Side-chain replacements in a minibinder against a Sphingobium glycosyltransferase 28 domain protein

A phenylalanine on the last helix of the target, a glycosyltransferase 28 domain protein from Sphingobium, stood out at the site: side chains from two helices of a 64-residue minibinder gathered around it. All structures and binding outcomes here were predictions from modeled interfaces, and none was measured.

Target sequence: MILVTVGTQLPFDRLIRAMDALAPSLGQPVFAQVGKGKFRPRNMEWQATLEASEFDRLLNRASLIVSHAGTGTILLAQNMRKPLVIMARRSSLGEHRNDHQVATAKQMAGRPGVHVAETVDDLAPAIAIASREEVEAAIPSQREQLKAAIREFVG

Starting binder, the initial running best: MTYKEEFEELLDEEDNPAEIVAIAFAYMKVEGKEFTEDQIYDFAPPNEDPLELIEEYVELFKKR

Predicted complex (target, then binder):
């Protein structure tokens, strides 16, 4: 199954709508955590938020993750060795106060298993590539990667 | 001890991702550094909300 997540606190209806439109053609079930979004999917299962145990269960079942370009989600997907397609929120579309996710997506684009969809039209090709991928266990722990990212951020 | 030194000690000792994020943004807040709530949510794991912990760590920093 494909797990779509945009976090719990901010809408990302542009991604959710695009994934809902694609879901019938993806050849596997899609489940979406829509957060504070207002769009209600018609072609995929969804919830606004998930309890930690339910999220872990879906994450373990997922063959692929599609998400916003949040650092926490990216590091979690890498720790779980899940292929990941990310789309950054854009301030010009009212999705964030600034474009920090665009910078995050650019930094993460070179990492194993990380694929960037810059527009909604990029989603299907990126999912197709990511679906054929096996991601190797890589790395310093999620905890250590988070601490490193935090140190860089706080300056 | 400076806020920076205390930040580094707290961060080194902590293993829980929500606590790690909370320490960072509490430190940013007591130093008067700029950030947005969007950035808090981006660092947090998808199903976690560190906002209450941030205020707890702000109080910890201020009590030094």
């Amino acid at each position: 199954m494909i797990l779509v997540t945009v976090g719990t606190q901010l809408p990302f209806d542009r991604l959710i709508r695009a994934m809902d439109a694609l879901a019938p053609s993806l050849g596997q079930p899609v489940f979406a955590q829509v957060g504070k979004g207002k769009f209600r999917p018609r072609n995929m299962e969804w919830q606004a938020t998930l309890e930690a145990s339910e999220f872990d269960r879906l994450l373990n079942r997922a063959s692929l993750i599609v998400s916003h370009a949040g650092t926490g989600t990216i590091l979690l997907a890498q720790n779980m060795r899940k292929p990941l397609v990310i789309m950054a929120r854009r301030s010009s579309l009212g999705e964030h106060r600034n474009d920090h996710q665009v910078a995050t997506a650019k930094q993460m684009a070179g990492r194993p298993g990380v694929h960037v969809a810059e527009t909604v039209d990029d989603l299907a090709p990126a999912i197709a590539i990511a679906s054929r991928e096996e991601v190797e266990a890589a790395i310093p722990s999620q905890r250590e990667q988070l601490k490193a990212a935090i140190r860089e951020f706080v300056g | 001890m400076t806020y920076k030194e205390e930040f580094e000690e707290l961060l080194d000792e902590e293993d829980n991702p929500a606590e790690i994020v909370a320490i960072a943004f509490a430190y940013m807040k007591v130093e008067g550094k700029e950030f947005t709530e969007d950035q808090i949510y981006d660092f947090a794991p998808p199903n976690e909300d560190p906002l209450e912990l941030i205020e707890e760590y702000v109080e910890l920093f201020k009590k030094r």

1. The E8L and E48A candidate brought no predicted gain or loss in binding. Leu8, in the binder's first helix, gave up the glutamate's salt bridge to target Arg151, while loop position 48 only grazed target Thr8 with either side chain. That bridge appeared dispensable here, and neither replacement was kept.

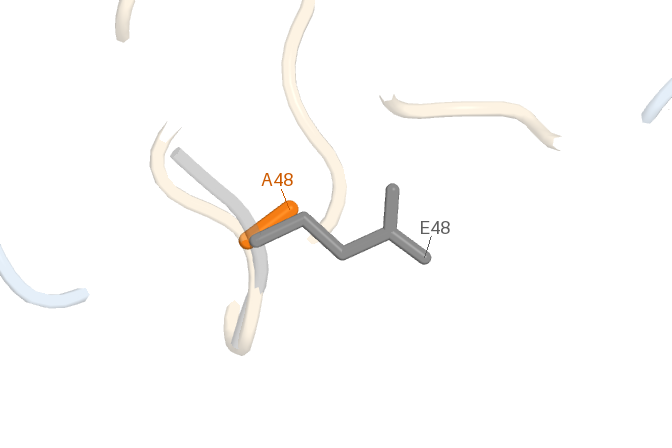
E48A, with the old side chain gray and the new one orange; target residues, blue in close-ups, were too distant to draw. Each close-up shows one of several predicted models, with close polar atoms joined by dashes; the description keeps to bonds found in a majority of the models.

2. Predicted engagement of the target by the M28L candidate was essentially unchanged. Leucine, in the second helix, covered target Phe153 and Val154 as methionine had, although binder Lys33 lost its hydrogen bond to the Val154 backbone. Either hydrophobic side chain seemed adequate, and Met28 stayed.

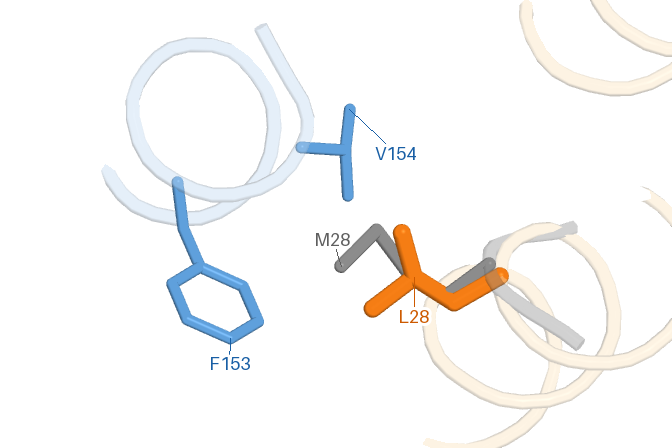
M28L with target Phe153 and Val154.

3. For D38R, the computed consequence for complex formation was a loss. Asp38, in the third helix, had rested against target His96 and hydrogen-bonded to the backbone of target Arg97. The candidate could not be modeled reliably, so repulsion between the arginines remained only a plausible explanation.

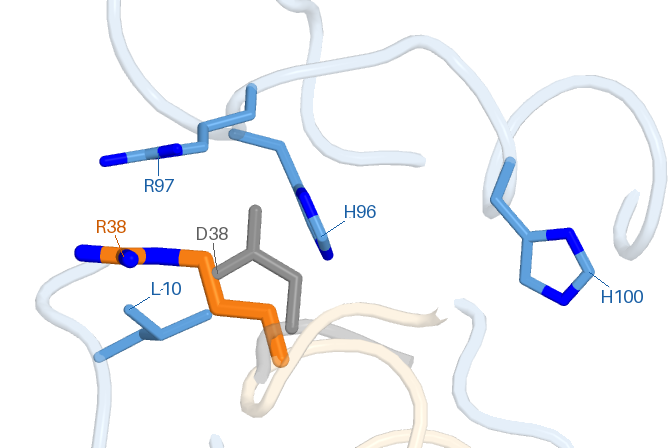
D38R with target Leu10, His96, Arg97 and His100.

4. The D12Y candidate was predicted to bind about as well as the running best and was set aside. Binder Asp12 had made a salt bridge to target Arg151 and a backbone hydrogen bond to target Lys147. Tyrosine lacks the charge for that bridge, but its placement was too uncertain to show whether anything compensated.

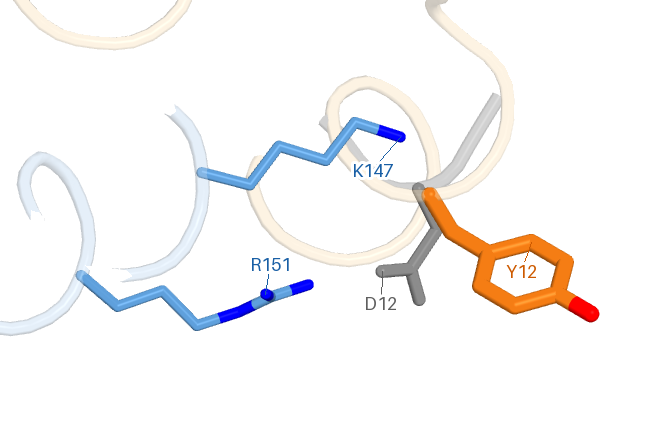
D12Y with target Lys147 and Arg151.

5. Modeled engagement waned with F43L and D49E together. Binder Phe43 had nestled among target Thr71, Ala149, Ile150 and Phe153, and binder Asp49 had hydrogen-bonded to target Gln9. Leucine may have underfilled the ring's space, but with two replacements and no dependable structure, neither could be blamed alone.

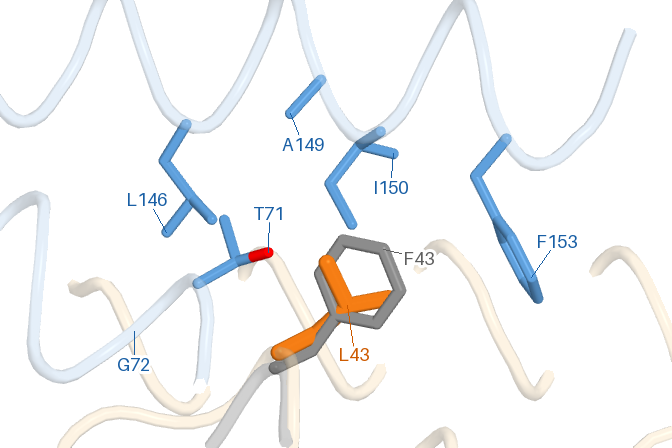
F43L with target Thr71, Gly72, Leu146, Ala149, Ile150 and Phe153.

6. F7W made no appreciable difference to predicted complex formation. The larger ring on the first helix kept contact with target Ile150 and Val154 and reached Arg151. Losses nearby may have offset this: binder Lys4, Glu8 and Leu11 gave up contacts with target Gly155, Arg151 and Ile150, respectively.

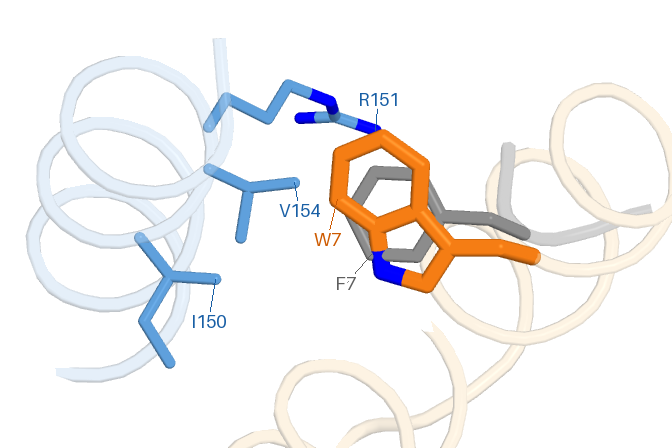
F7W with target Ile150, Arg151 and Val154.

7. The Q39E candidate was a keeper, predicted to bind better, and became the running best. Glu39, in the third helix, still lay against target Phe153 and now also met target His100. Since the two side chains are nearly the same size, the negative charge probably suited this area near target His100 and Arg97.

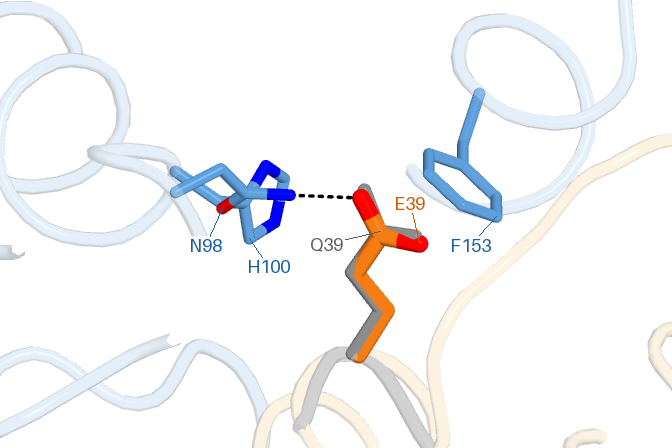
Q39E with target Asn98, His100 and Phe153.

8. Predicted engagement intensified with Y41W, which joined Q39E in the running best. Tryptophan leaned on the same target loop residues as tyrosine, Gln9 and Leu10, and binder Asp49 also settled against Gln9. The broader ring may have covered that loop more fully.

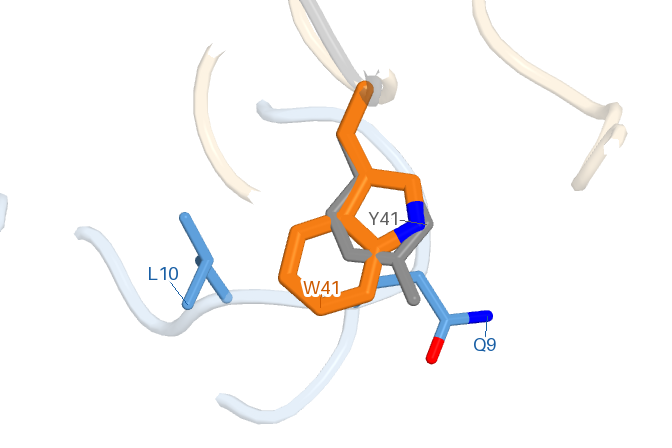
Y41W with target Gln9 and Leu10.

9. D12Y, repeated on the updated running best, produced a loss in computed complex formation. Tyr12 retained the backbone hydrogen bond to target Lys147 but forfeited the salt bridge to Arg151, and contacts shifted around binder Asp42 and Phe43. Given the neutral result in candidate 4, the cost seemed to depend on the surrounding sequence.

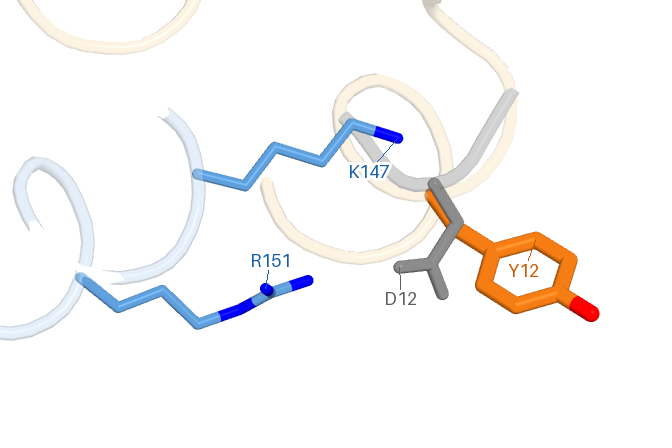
D12Y beside target Lys147 and Arg151.

10. The F35L candidate was dropped for weaker predicted binding. Phe35, in a binder loop, had only brushed target Phe153, and leucine found no lasting target contact. So light a contact hardly explained the result, although changes around binder Glu39 and Asp42 suggested that the ring helped position the third helix.

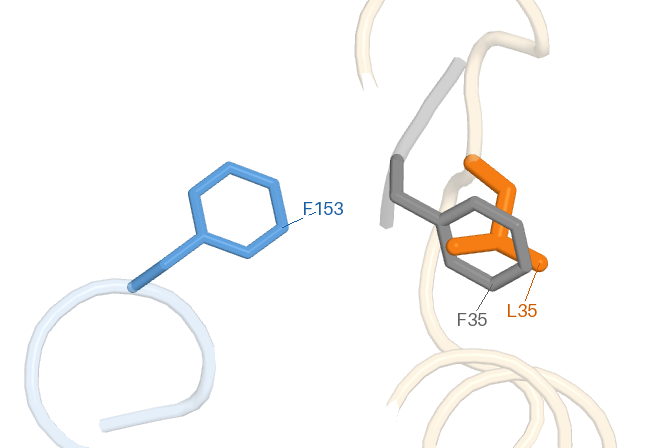
F35L with target Phe153.

11. With P17L and N47I, modeled engagement intensified greatly, and both were carried forward. Binder Pro17 had skimmed target Gln142 and Leu146, whereas Leu17 pressed against both and Arg143. In a binder loop, Ile47 added target Ala52 to the existing Phe55 contact. Extra buried nonpolar surface probably outweighed binder Val21 parting from target Leu146, but the credit could not be divided between the replacements.

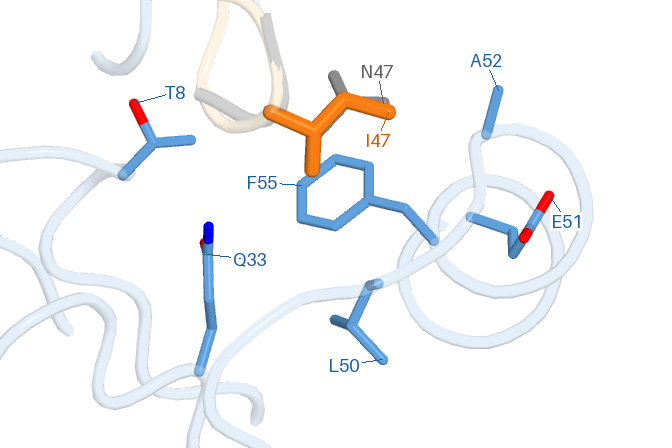
N47I with target Thr8, Gln33, Leu50, Glu51, Ala52 and Phe55.

12. The predicted consequence of D42N was a large loss of binding. Binder Asp42 had hydrogen-bonded to target His96, His100 and Gln101, while its backbone paired with those of target Thr71 and Gly72. No trustworthy arrangement emerged for the candidate. Asparagine is similar in shape but neutral, which suggested that this polar pocket needed the carboxylate.

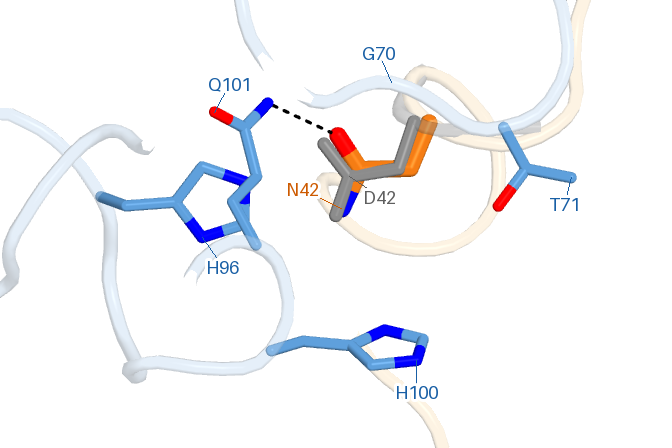
D42N with target Gly70, Thr71, His96, His100 and Gln101.

13. The L11K and A44L candidate was dropped, with far worse predicted binding. Binder Leu11 had lain along target Lys147 and Arg151, an unwelcoming place for another positive charge. Lys11 instead made a backbone hydrogen bond to target Arg143, and binder Phe7 left target Val154, as though the first helix had slid. Binder position 44 still only grazed target Gly72 and Thr73, though its added bulk could also have contributed.

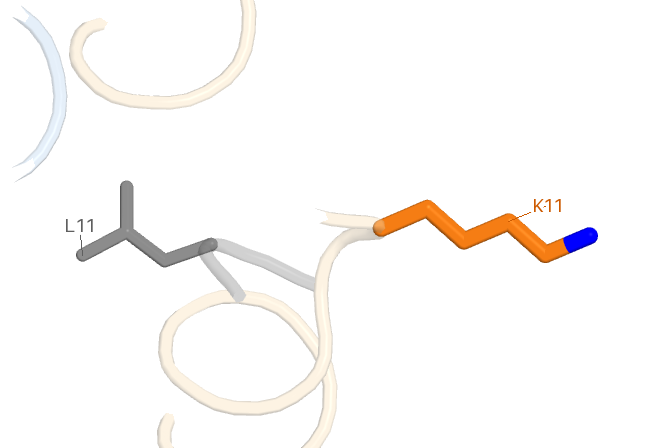
L11K, with the old binder laid onto the new pose and no target residue near enough to draw.

14. Computed engagement by the A24I candidate waned sharply. Ala24, in the second helix, had sat against target Ile150, and isoleucine also reached Lys147. However, binder Phe7 lost target Ile150 and Val154, and binder Lys4 lost its hydrogen bond to target Gly155. The branched side chain apparently wedged the helices out of their close fit.

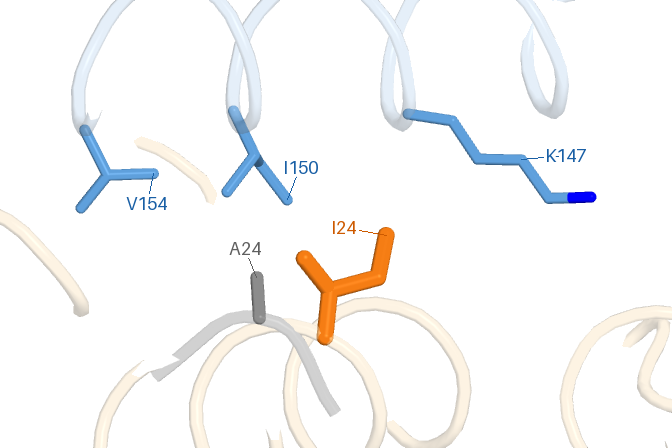
A24I with target Lys147, Ile150 and Val154.

15. E14D with D42Y caused a large loss in predicted complex formation and left the geometry uncertain. Binder Glu14 had bonded to target Lys147 through its backbone, which aspartate could in principle also do. Tyr42 put a bulky neutral ring in place of the carboxylate, making it the likelier cause in light of D42N, though it was not tested alone.

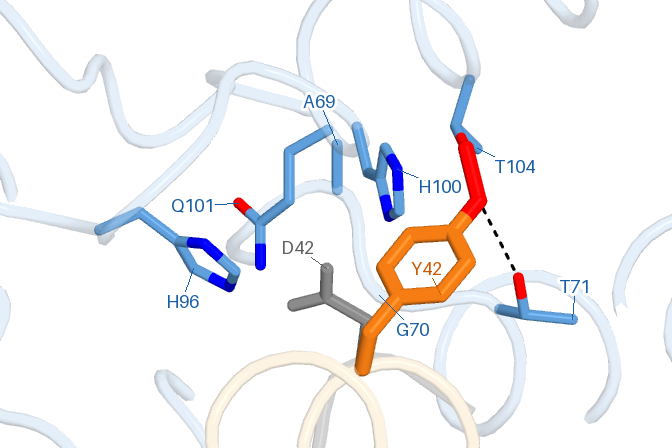
D42Y with target residues including Thr71, His96, His100 and Gln101.

16. The A24G candidate was predicted to bind better and became the running best. Gly24 made only glancing contact with target Ile150 and Val154, yet binder Phe7, Val21 and Phe35 gained packing against target Arg151, Leu146 and Phe153, respectively. Together with A24I, this suggested that less bulk here let the surrounding side chains close in.

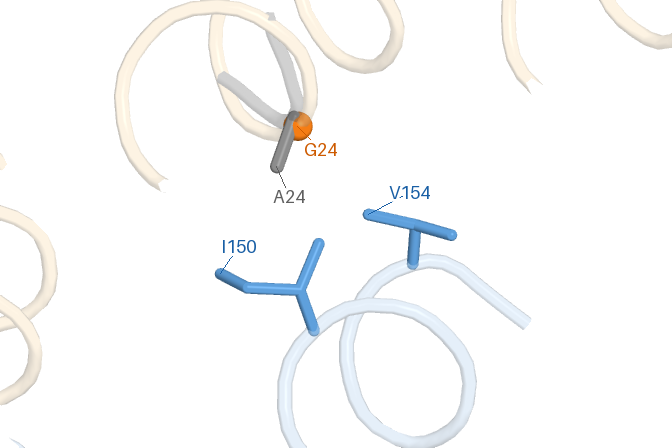
A24G with target Ile150 and Val154.

17. Predicted engagement fell steeply with L17N. At the start of the second helix, Leu17 had spanned target Gln142, Arg143 and Leu146, whereas asparagine held only Leu146. Binder Glu39 also lost a hydrogen bond to target Asn98. Like the earlier proline, the polar amide seemed unable to match leucine's nonpolar reach.

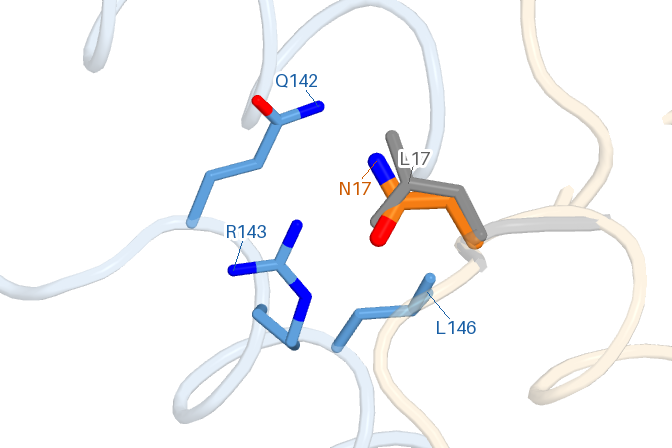
L17N with target Gln142, Arg143 and Leu146.

The overall best carried P17L, A24G, Q39E, Y41W and N47I. Its interface was modeled with confidence, and it was predicted to bind far better than the starting design.

Final sequence: MTYKEEFEELLDEEDNLAEIVAIGFAYMKVEGKEFTEDEIWDFAPPIEDPLELIEEYVELFKKR

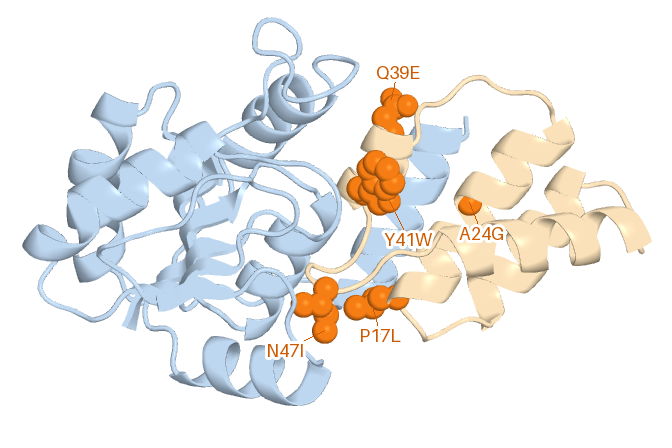
The whole final complex, with the target pale blue, the binder pale orange and side chains that differ from the start as orange spheres.

Along the target's last helix, from Leu146 to Val154, the predictions favored a close-fitting hydrophobic face. On the binder, this meant leucine at 11 and 17, phenylalanine at 35 and 43, an aromatic ring at 7, methionine or leucine at 28, and glycine at 24 to leave room. Near target His96, His100 and Gln101, they favored acidic binder residues, above all Asp42, supported by Glu39. Binder Trp41 suited target Gln9 and Leu10, and binder Ile47 suited target Ala52 and Phe55. The evidence for binder positions 11, 43 and 47 came only from paired replacements.

The predictions most strongly disfavored bulk at binder position 24, loss of the carboxylate at 42 and a polar amide at 17. They also argued against positive charge at 38 and possibly 11, and for retaining Asp12 opposite target Arg151.